Designing a minibinder against the heat shock protein HspQ

The surface of HspQ that the binder covers consists mostly of loops from near the two ends of the chain, together with a short stretch of strand. It mixes hydrophobic side chains with acidic and basic ones. The target is the heat shock protein HspQ from a Pseudomonadota bacterium, and the binder is a minibinder of 75 residues.

Target sequence: MPDRMFAKFSLGQVVYHRDLKYRGVVVDVDPMFLGDGETASRAVSEDEPLDRPWYHVLGDGKEYVTYVSENRLSADESGEPVVHPSLMLFFKGYEGDHYIPRRIAN

Starting binder sequence: MNLKAGIQLKAKHGDKTYIATVESITPDPDDPSELSVNVLIPVKGMIIPLPIKRSKIKSLDDLIRRLEKFLRRVN

Folding the sequences together gives this model.
């Protein structure tokens, strides 16, 4: 069995940021940190692993996309929808516990 | 249909074939009358979980079509 990196969360899944105490919806996932050098330096200073999955998240009550290490997230247990102005740009609907992604070009 | 843990499914996107695995079929955490078919898909250099409600899967071919739709979205 080859070694493989597992992502804990999928697109459209509602997650919870344990440290900053907010819920959000996963809109994309990277197998490693792909942010710029300034954000990379901040992540290293906070002991965040750069070689594990990082998630693009629409946070409930926020107006921007956050970029969050897998280490900071857990699955949301509430089942409640998320309020974010950009939701309709990424998702076409909500099916009780997750969001349905829009078709992305190619 | 023979939908059970351990089966492997071949899904295609472009010229590539992806081998997904049904890791488990477990109770839906939000609905006690529903099951979650927990599929693992290797894509983008990682294994991404894709839970699908058992009741939405009409056949193994339907499950494969759902996996191919997912692959289109992440690629």
């Amino acid at each position: 069995m080859p070694d493989r990196m597992f992502a804990k969360f999928s697109l459209g899944q509602v997650v919870y940021h344990r440290d900053l105490k907010y819920r959000g919806v996963v809109v994309d996932v990277d197998p490693m940190f792909l942010g710029d050098g300034e954000t990379a330096s901040r992540a290293v200073s906070e002991d965040e692993p750069l070689d594990r999955p990082w998630y693009h998240v629409l946070g409930d009550g926020k107006e921007y996309v956050t970029y969050v290490s897998e280490n900071r997230l857990s699955a949301d247990e509430s089942g409640e929808p998320v309020v974010h102005p950009s939701l309709m740009l990424f998702f076409k609907g909500y099916e009780g516990d997750h969001y349905i992604p829009r078709r992305i070009a190619n | 249909m023979n939908l059970k843990a351990g089966i492997q499914l071949k899904a295609k996107h472009g010229d590539k074939t992806y081998i997904a695995t049904v890791e488990s079929i477990t109770p839906d955490p939000d609905d006690p009358s529903e099951l979650s078919v927990n599929v693992l898909i290797p894509v983008k250099g990682m294994i991404i979980p894709l839970p699908i409600k058992r009741s939405k899967i009409k056949s193994l071919d339907d499950l494969i079509r759902r996996l191919e739709k997912f692959l289109r979205r992440v690629n």

All structures are computed, and changes in binding reflect a model's assessment of each variant's interface rather than a measurement. Each mutant is made from the best design so far and compared with it. At first that is the starting design, which the model cannot place on the target with confidence.

The first mutant, Ile48His, is predicted to bind worse than the starting design and is dropped. It puts a polar ring in place of a branched hydrophobic side chain in the binder's fourth strand. Neither version has a reliable position on the target, so no particular contact can explain the difference.

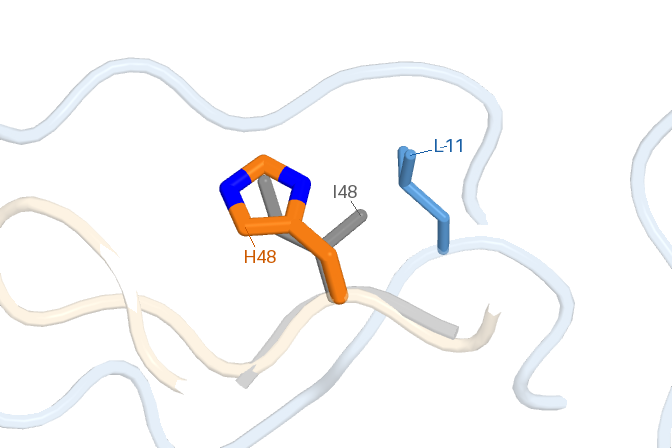
Ile48His near target Leu11, with the old binder laid onto the new pose, the old side chain in gray, the new one in orange and the target's residues in blue. The close-ups each come from a single predicted structure, whose polar contacts are dashed; a bond that most other predictions lack is treated as absent in the text.

Lys44Gln + Ile47Gln + Lys53Arg + Phe70His also ranks worse. It removes a positive charge from a binder loop, exchanges one basic residue for another in the fourth strand, and makes two hydrophobic positions polar, one in that strand and one in the helix. The loss of hydrophobic surface may matter, but the docking remains uncertain and the four effects cannot be separated.

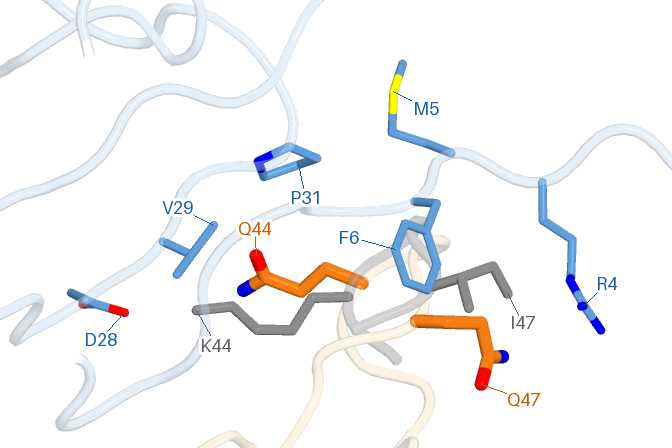
Ile47Gln and Lys44Gln, with target Arg4, Met5, Phe6, Asp28, Val29 and Pro31.

With Lys53Arg + Arg72His, predicted binding is weaker, and the starting design stays. Binder position 53 keeps its charge, while position 72 in the helix becomes shorter and mostly neutral. There are again no dependable contacts from which to draw a reason.

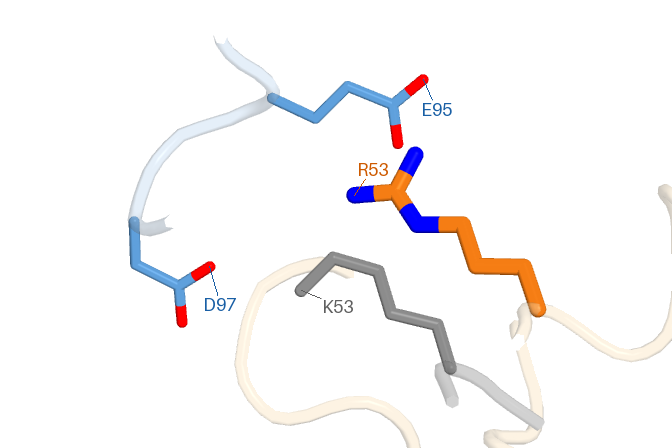
Lys53Arg, with target Glu95 and Asp97.

Asp28Glu + Pro49Asp + Leu50Ala ranks worse and is set aside. Besides lengthening an acidic side chain in a binder loop, it adds a charge to the fourth strand and trims the leucine next to it. The strand becomes less hydrophobic, although with the binder's placement still in doubt this is only a possible cause.

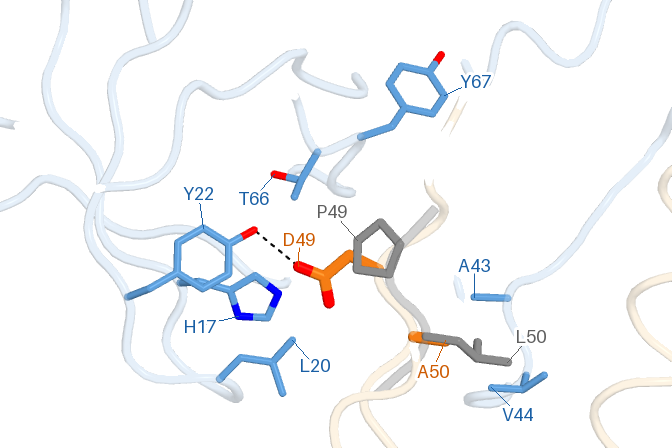
Pro49Asp and Leu50Ala, with the old binder laid onto the new pose and target residues including His17, Leu20, Tyr22 and Tyr67.

Met46Leu is predicted to bind worse. This conservative substitution in the binder's fourth strand trades a flexible, unbranched side chain for a shorter, branched one. Shape may therefore count at this position, but neither complex is modelled firmly enough to show how. Methionine stays.

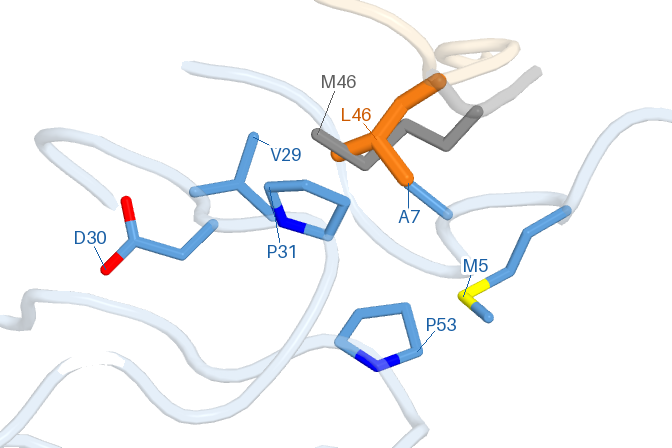
Met46Leu, with target Met5, Ala7, Val29, Asp30, Pro31 and Pro53.

Arg72Asp + Arg73Tyr + Val74Ile, at the end of the binder's helix, ranks better and becomes the best design so far. The binder now sits in a position definite enough for its contacts to be read. Binder Tyr73 lies against target Leu11, Pro101 and Arg103 and forms a hydrogen bond to the backbone of target Val27. Binder Ile74 also rests on target Leu11, while Asp72 has no consistent partner.

Tyrosine plausibly suits this spot because its ring covers hydrophobic surface while its hydroxyl can bond to exposed backbone. Removing two arginines may also ease the approach to the positive Arg103 of the target. Since the substitutions arrive together, the gain belongs to the group.

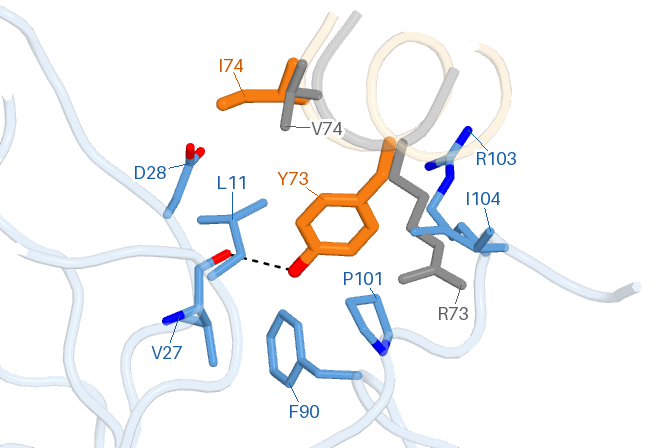
Arg73Tyr and Val74Ile, with target residues including Leu11, Val27, Pro101 and Arg103.

Gln8Glu + Ser36Asn + Lys69Asp gives stronger predicted binding, and all three are carried forward. Binder positions 8 and 36, in the first and third strands, make no lasting contact before or after. In the helix, Lys69 lies against target Ile104 and Asn106 and bonds to the backbone of Asn106, whereas Asp69 only grazes target Arg103. Elsewhere, binder Asp30 is no longer close to the like charge of target Asp97. Less repulsion there, or an acidic group near target Arg103, might help, but the direct contacts become sparser and do not explain the gain.

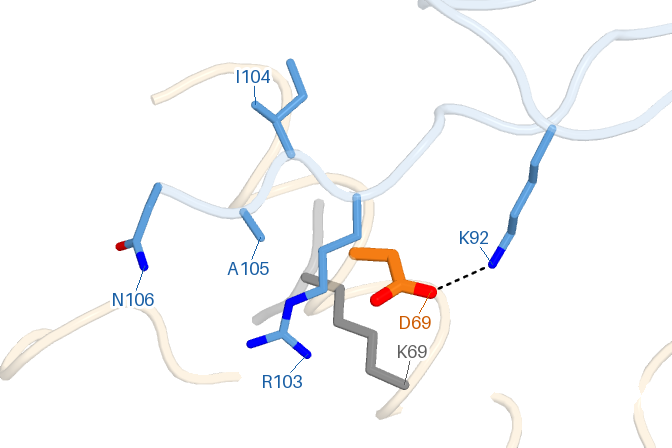
Lys69Asp, with target Lys92, Arg103, Ile104, Ala105 and Asn106.

Ile48Phe + Lys56Arg ranks far worse and is discarded. In the best design so far, binder Ile48 lightly touches target Ala7, Phe9, Ser10 and Val29, and binder Lys56, in a loop, just reaches target Glu95. With both replaced, the model loses confidence in the whole arrangement. A rigid phenyl ring may fit poorly where isoleucine sits among several neighbours, though the arginine could also be responsible.

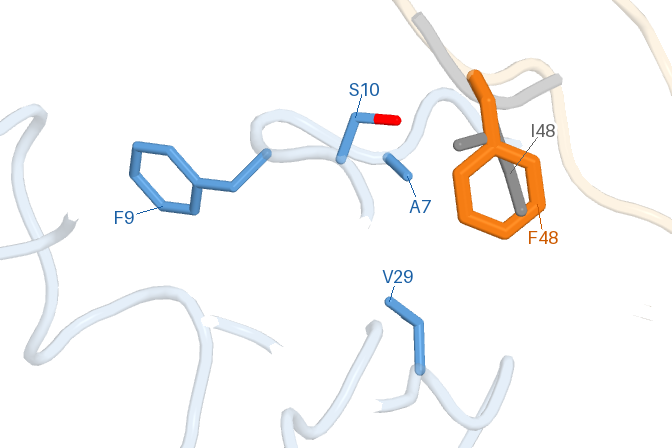
Ile48Phe, with target Ala7, Phe9, Ser10 and Val29.

The mutant Asp62His + Arg66Lys is predicted to bind better and is kept. Neither of the old helix residues holds a steady contact, and both new ones reach the end of the target chain. Binder His62 rests on target Asn106 and hydrogen bonds to its backbone. Binder Lys66 lies along target Ile104 and bonds to the backbone of Ala105, and binder Asp69 now makes the same kinds of contact with those two residues.

The helix thus appears to hold the target's tail through backbone hydrogen bonds and packing around Ile104. Lysine is equipped for both, with a hydrocarbon stem and an amino tip. The gain comes even though binder Asp30 is again near target Asp97.

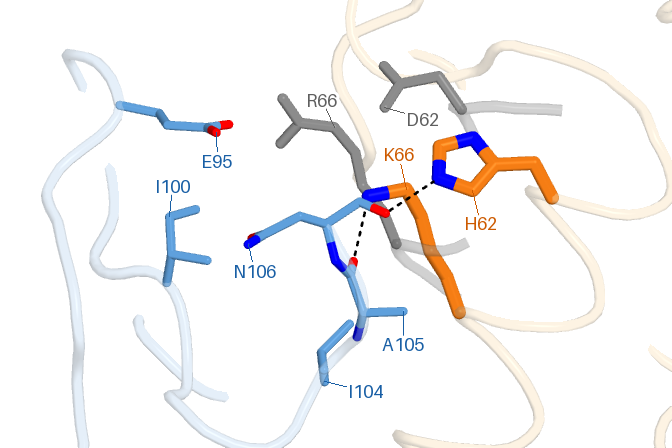
Arg66Lys and Asp62His, with target Glu95, Ile100, Ile104, Ala105 and Asn106.

Pro51Ile leaves predicted binding about the same and is not adopted. Proline at this position in the binder's fourth strand brushes target Ser10 and His98, while isoleucine brushes only His98. Nearby, binder Pro49 gains packing against target Phe9. Position 51 seems to lie at the margin of the interface, where either side chain is acceptable.

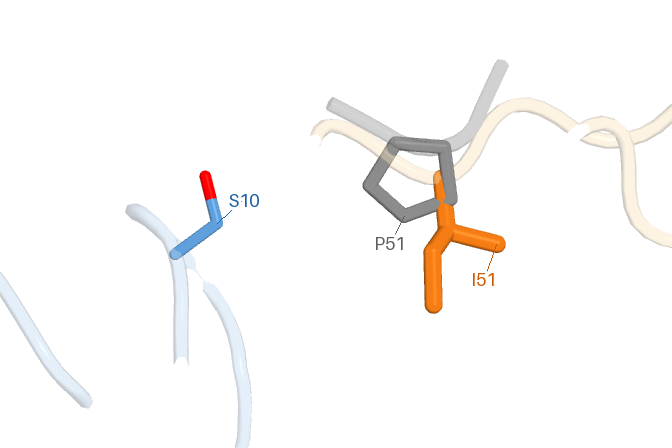
Pro51Ile, with target Ser10.

For Lys53Ile + Lys66Met, predicted binding is weaker, so both lysines stay. Binder Lys53 forms a salt bridge with target Asp97, which isoleucine cannot make. Methionine at binder position 66 keeps neither the packing on target Ile104 nor the hydrogen bond to Ala105, and neither new residue finds another stable partner. The amino groups probably matter at these sites, but this mutant does not show which loss costs more.

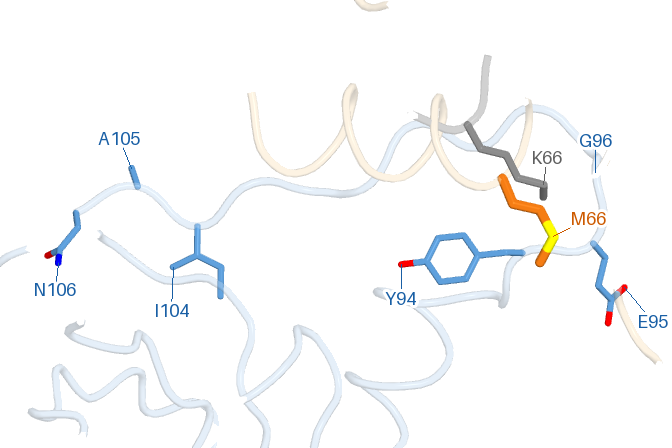
Lys66Met, with target residues including Ile104, Ala105 and Asn106.

Met1Pro ranks better and joins the best design so far. The binder's first residue has no persistent contact with the target as either methionine or proline, so the contacts offer no explanation.

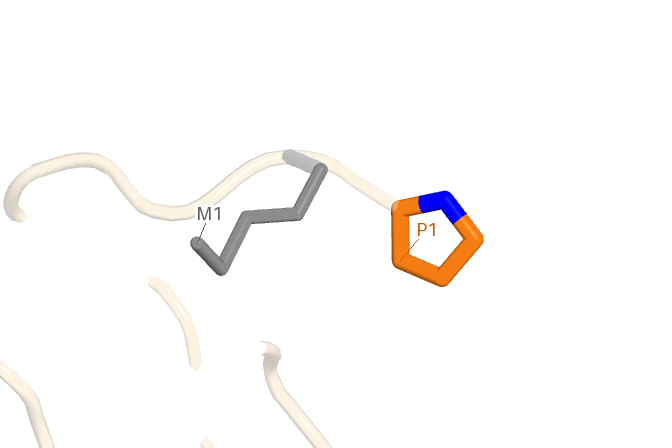
Met1Pro, with the old binder laid onto the new pose and no target residue close enough to be drawn.

Glu34Asp + Leu40Phe + Ile41Val + Pro51Ile is predicted to bind better, and the whole set is carried forward. In the binder's third strand, Leu40 only skims target Phe6, whereas Phe40 packs against it. Binder positions 34 and 41 remain without steady contacts, and position 51 trades a light touch on target Ser10 for one on His98. Binder Ile48 and Pro49 settle onto target Val29 and Ser10 respectively, while binder Asp69 loses its packing on target Arg103 and binder Tyr73 its packing on Pro101.

The meeting of two aromatic rings at position 40 is an appealing explanation, especially as Pro51Ile alone is neutral in an earlier background. Leu40Phe is not tested by itself, however, so its role remains an inference.

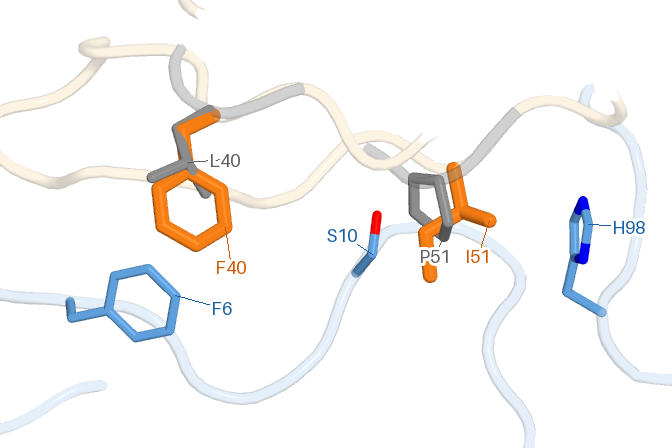
Leu40Phe and Pro51Ile, with target Phe6, Ser10 and His98.

With Gly45Met, predicted binding is far weaker, and glycine is retained. Binder Gly45 sits in the loop leading into the fourth strand, in slight contact with target Met5, and the mutant can no longer be docked reliably. Glycine allows backbone angles that other residues strain to adopt, so methionine may distort the turn that positions the strand. There may also be too little room for a side chain.

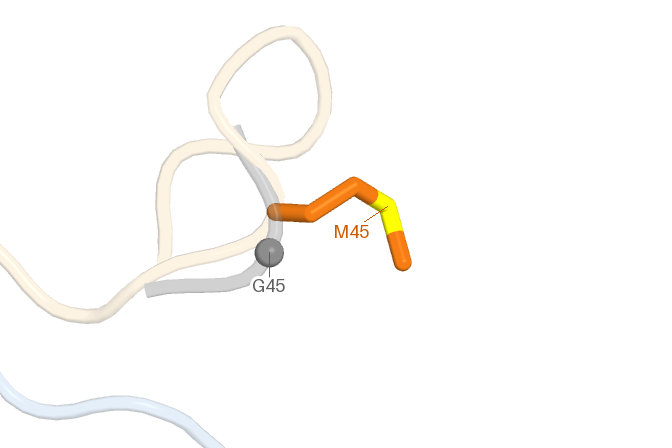
Gly45Met, with no target residue near enough to be drawn.

Ile48Met + Lys56Arg + Lys66Leu ranks far worse and is not kept. Binder Met48 still packs against target Val29, and binder Arg56 turns a packing contact with target Glu95 into a salt bridge. Binder Leu66, however, loses the lysine's hold on target Ile104 and Ala105. Other contacts go too: binder Met46 leaves target Pro53, and binder His62 and Asp72 lose their hydrogen bonds to target Asn106 and Arg103.

A new salt bridge is evidently no guarantee of a better ranking. Leucine, like methionine, fails to engage from position 66, which points to a loosened grip on the target's tail. Yet both mutants that combine Lys56Arg with a change at position 48 fare very poorly, so those substitutions remain suspects as well.

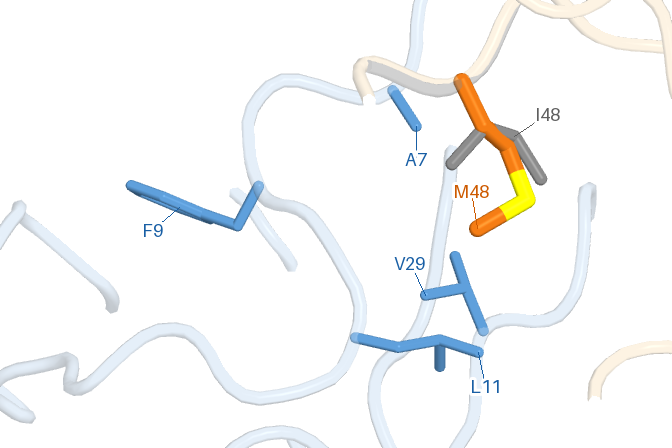
Ile48Met, with target Ala7, Phe9, Leu11 and Val29.

Leu50Ala, this time alone, is predicted to bind far worse, and leucine stays. Binder Leu50 makes only glancing contact with target Ser10 and Ile104, and alanine keeps the touch on Ser10. The larger changes are in the binder's helix. His62 loses its hydrogen bond to target Asn106, and Lys66 lets go of target Ile104 and Ala105. Binder Asp69 gains a salt bridge with target Arg103 and binder Tyr73 gains packing on target Val27 and Pro101, but these do not make up the loss. The leucine may brace the strand and helix so that both meet the target together, which would make it more important than its own contacts suggest.

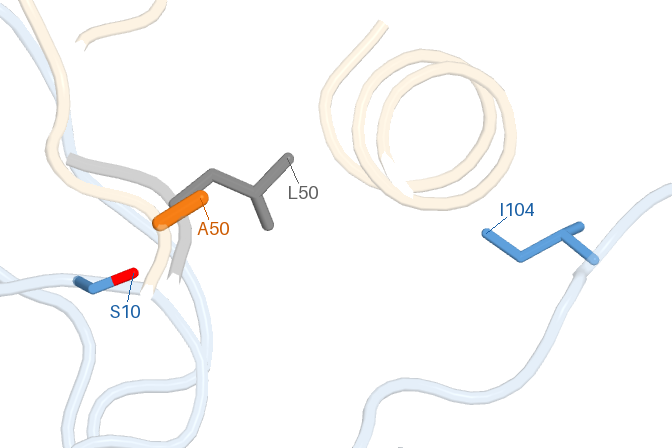
Leu50Ala, with target Ser10 and Ile104.

The best design overall is the one formed by adding Glu34Asp + Leu40Phe + Ile41Val + Pro51Ile. It also carries Met1Pro, Gln8Glu, Ser36Asn, Asp62His, Arg66Lys, Lys69Asp, Arg72Asp, Arg73Tyr and Val74Ile. It ranks far better than the starting design, and its interface is predicted with confidence.

Final binder sequence: PNLKAGIELKAKHGDKTYIATVESITPDPDDPSDLNVNVFVPVKGMIIPLIIKRSKIKSLDHLIRKLEDFLDYIN

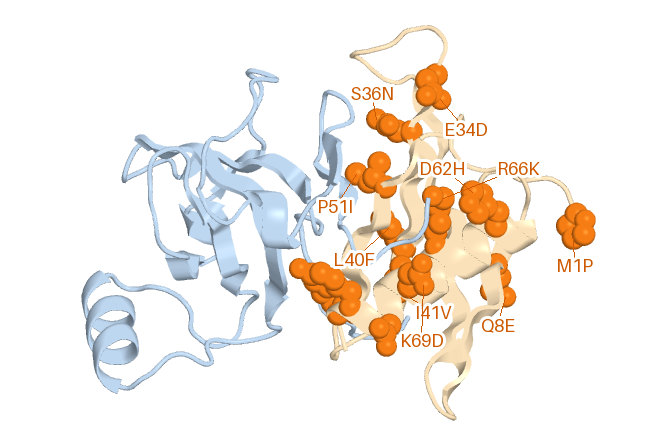
The whole final complex, with the target in pale blue, the binder in pale orange and the side chains that differ from the start as orange spheres.

The predictions favor a binder that meets HspQ with both a hydrophobic strand and a helix. Along the strand, binder Met46 lies among target Met5, Val29, Asp30, Pro31 and Pro53. Binder Ile47 packs against target Arg4 and Phe6 and pairs its backbone with those of Met5 and Ala7, binder Ile48 covers target Val29, and binder Pro49 rests on target Ala7, Phe9 and Ser10. An aromatic ring at binder position 40 adds packing on target Phe6. Basic side chains suit the two ends of the strand, where binder Lys44 forms salt bridges with target Asp28 and Asp30, and binder Lys53 with target Asp97.

On the helix, the favored design has aromatic residues, Phe70 and Tyr73, against target Leu11. It has polar residues, His62, Lys66 and Asp69, hydrogen bonding to the backbone of the target's tail, and an acidic Asp72 paired with target Arg103.

The clearest things to avoid in the binder, each tested alone, are a bulky replacement for Gly45 and a small one for Leu50. The predictions also prefer methionine to leucine at 46 and isoleucine to histidine at 48, though those comparisons come from uncertain complexes. Evidence from combined mutants argues against hydrophobic replacements for Lys53 and Lys66, and against changing Ile48 together with Lys56Arg.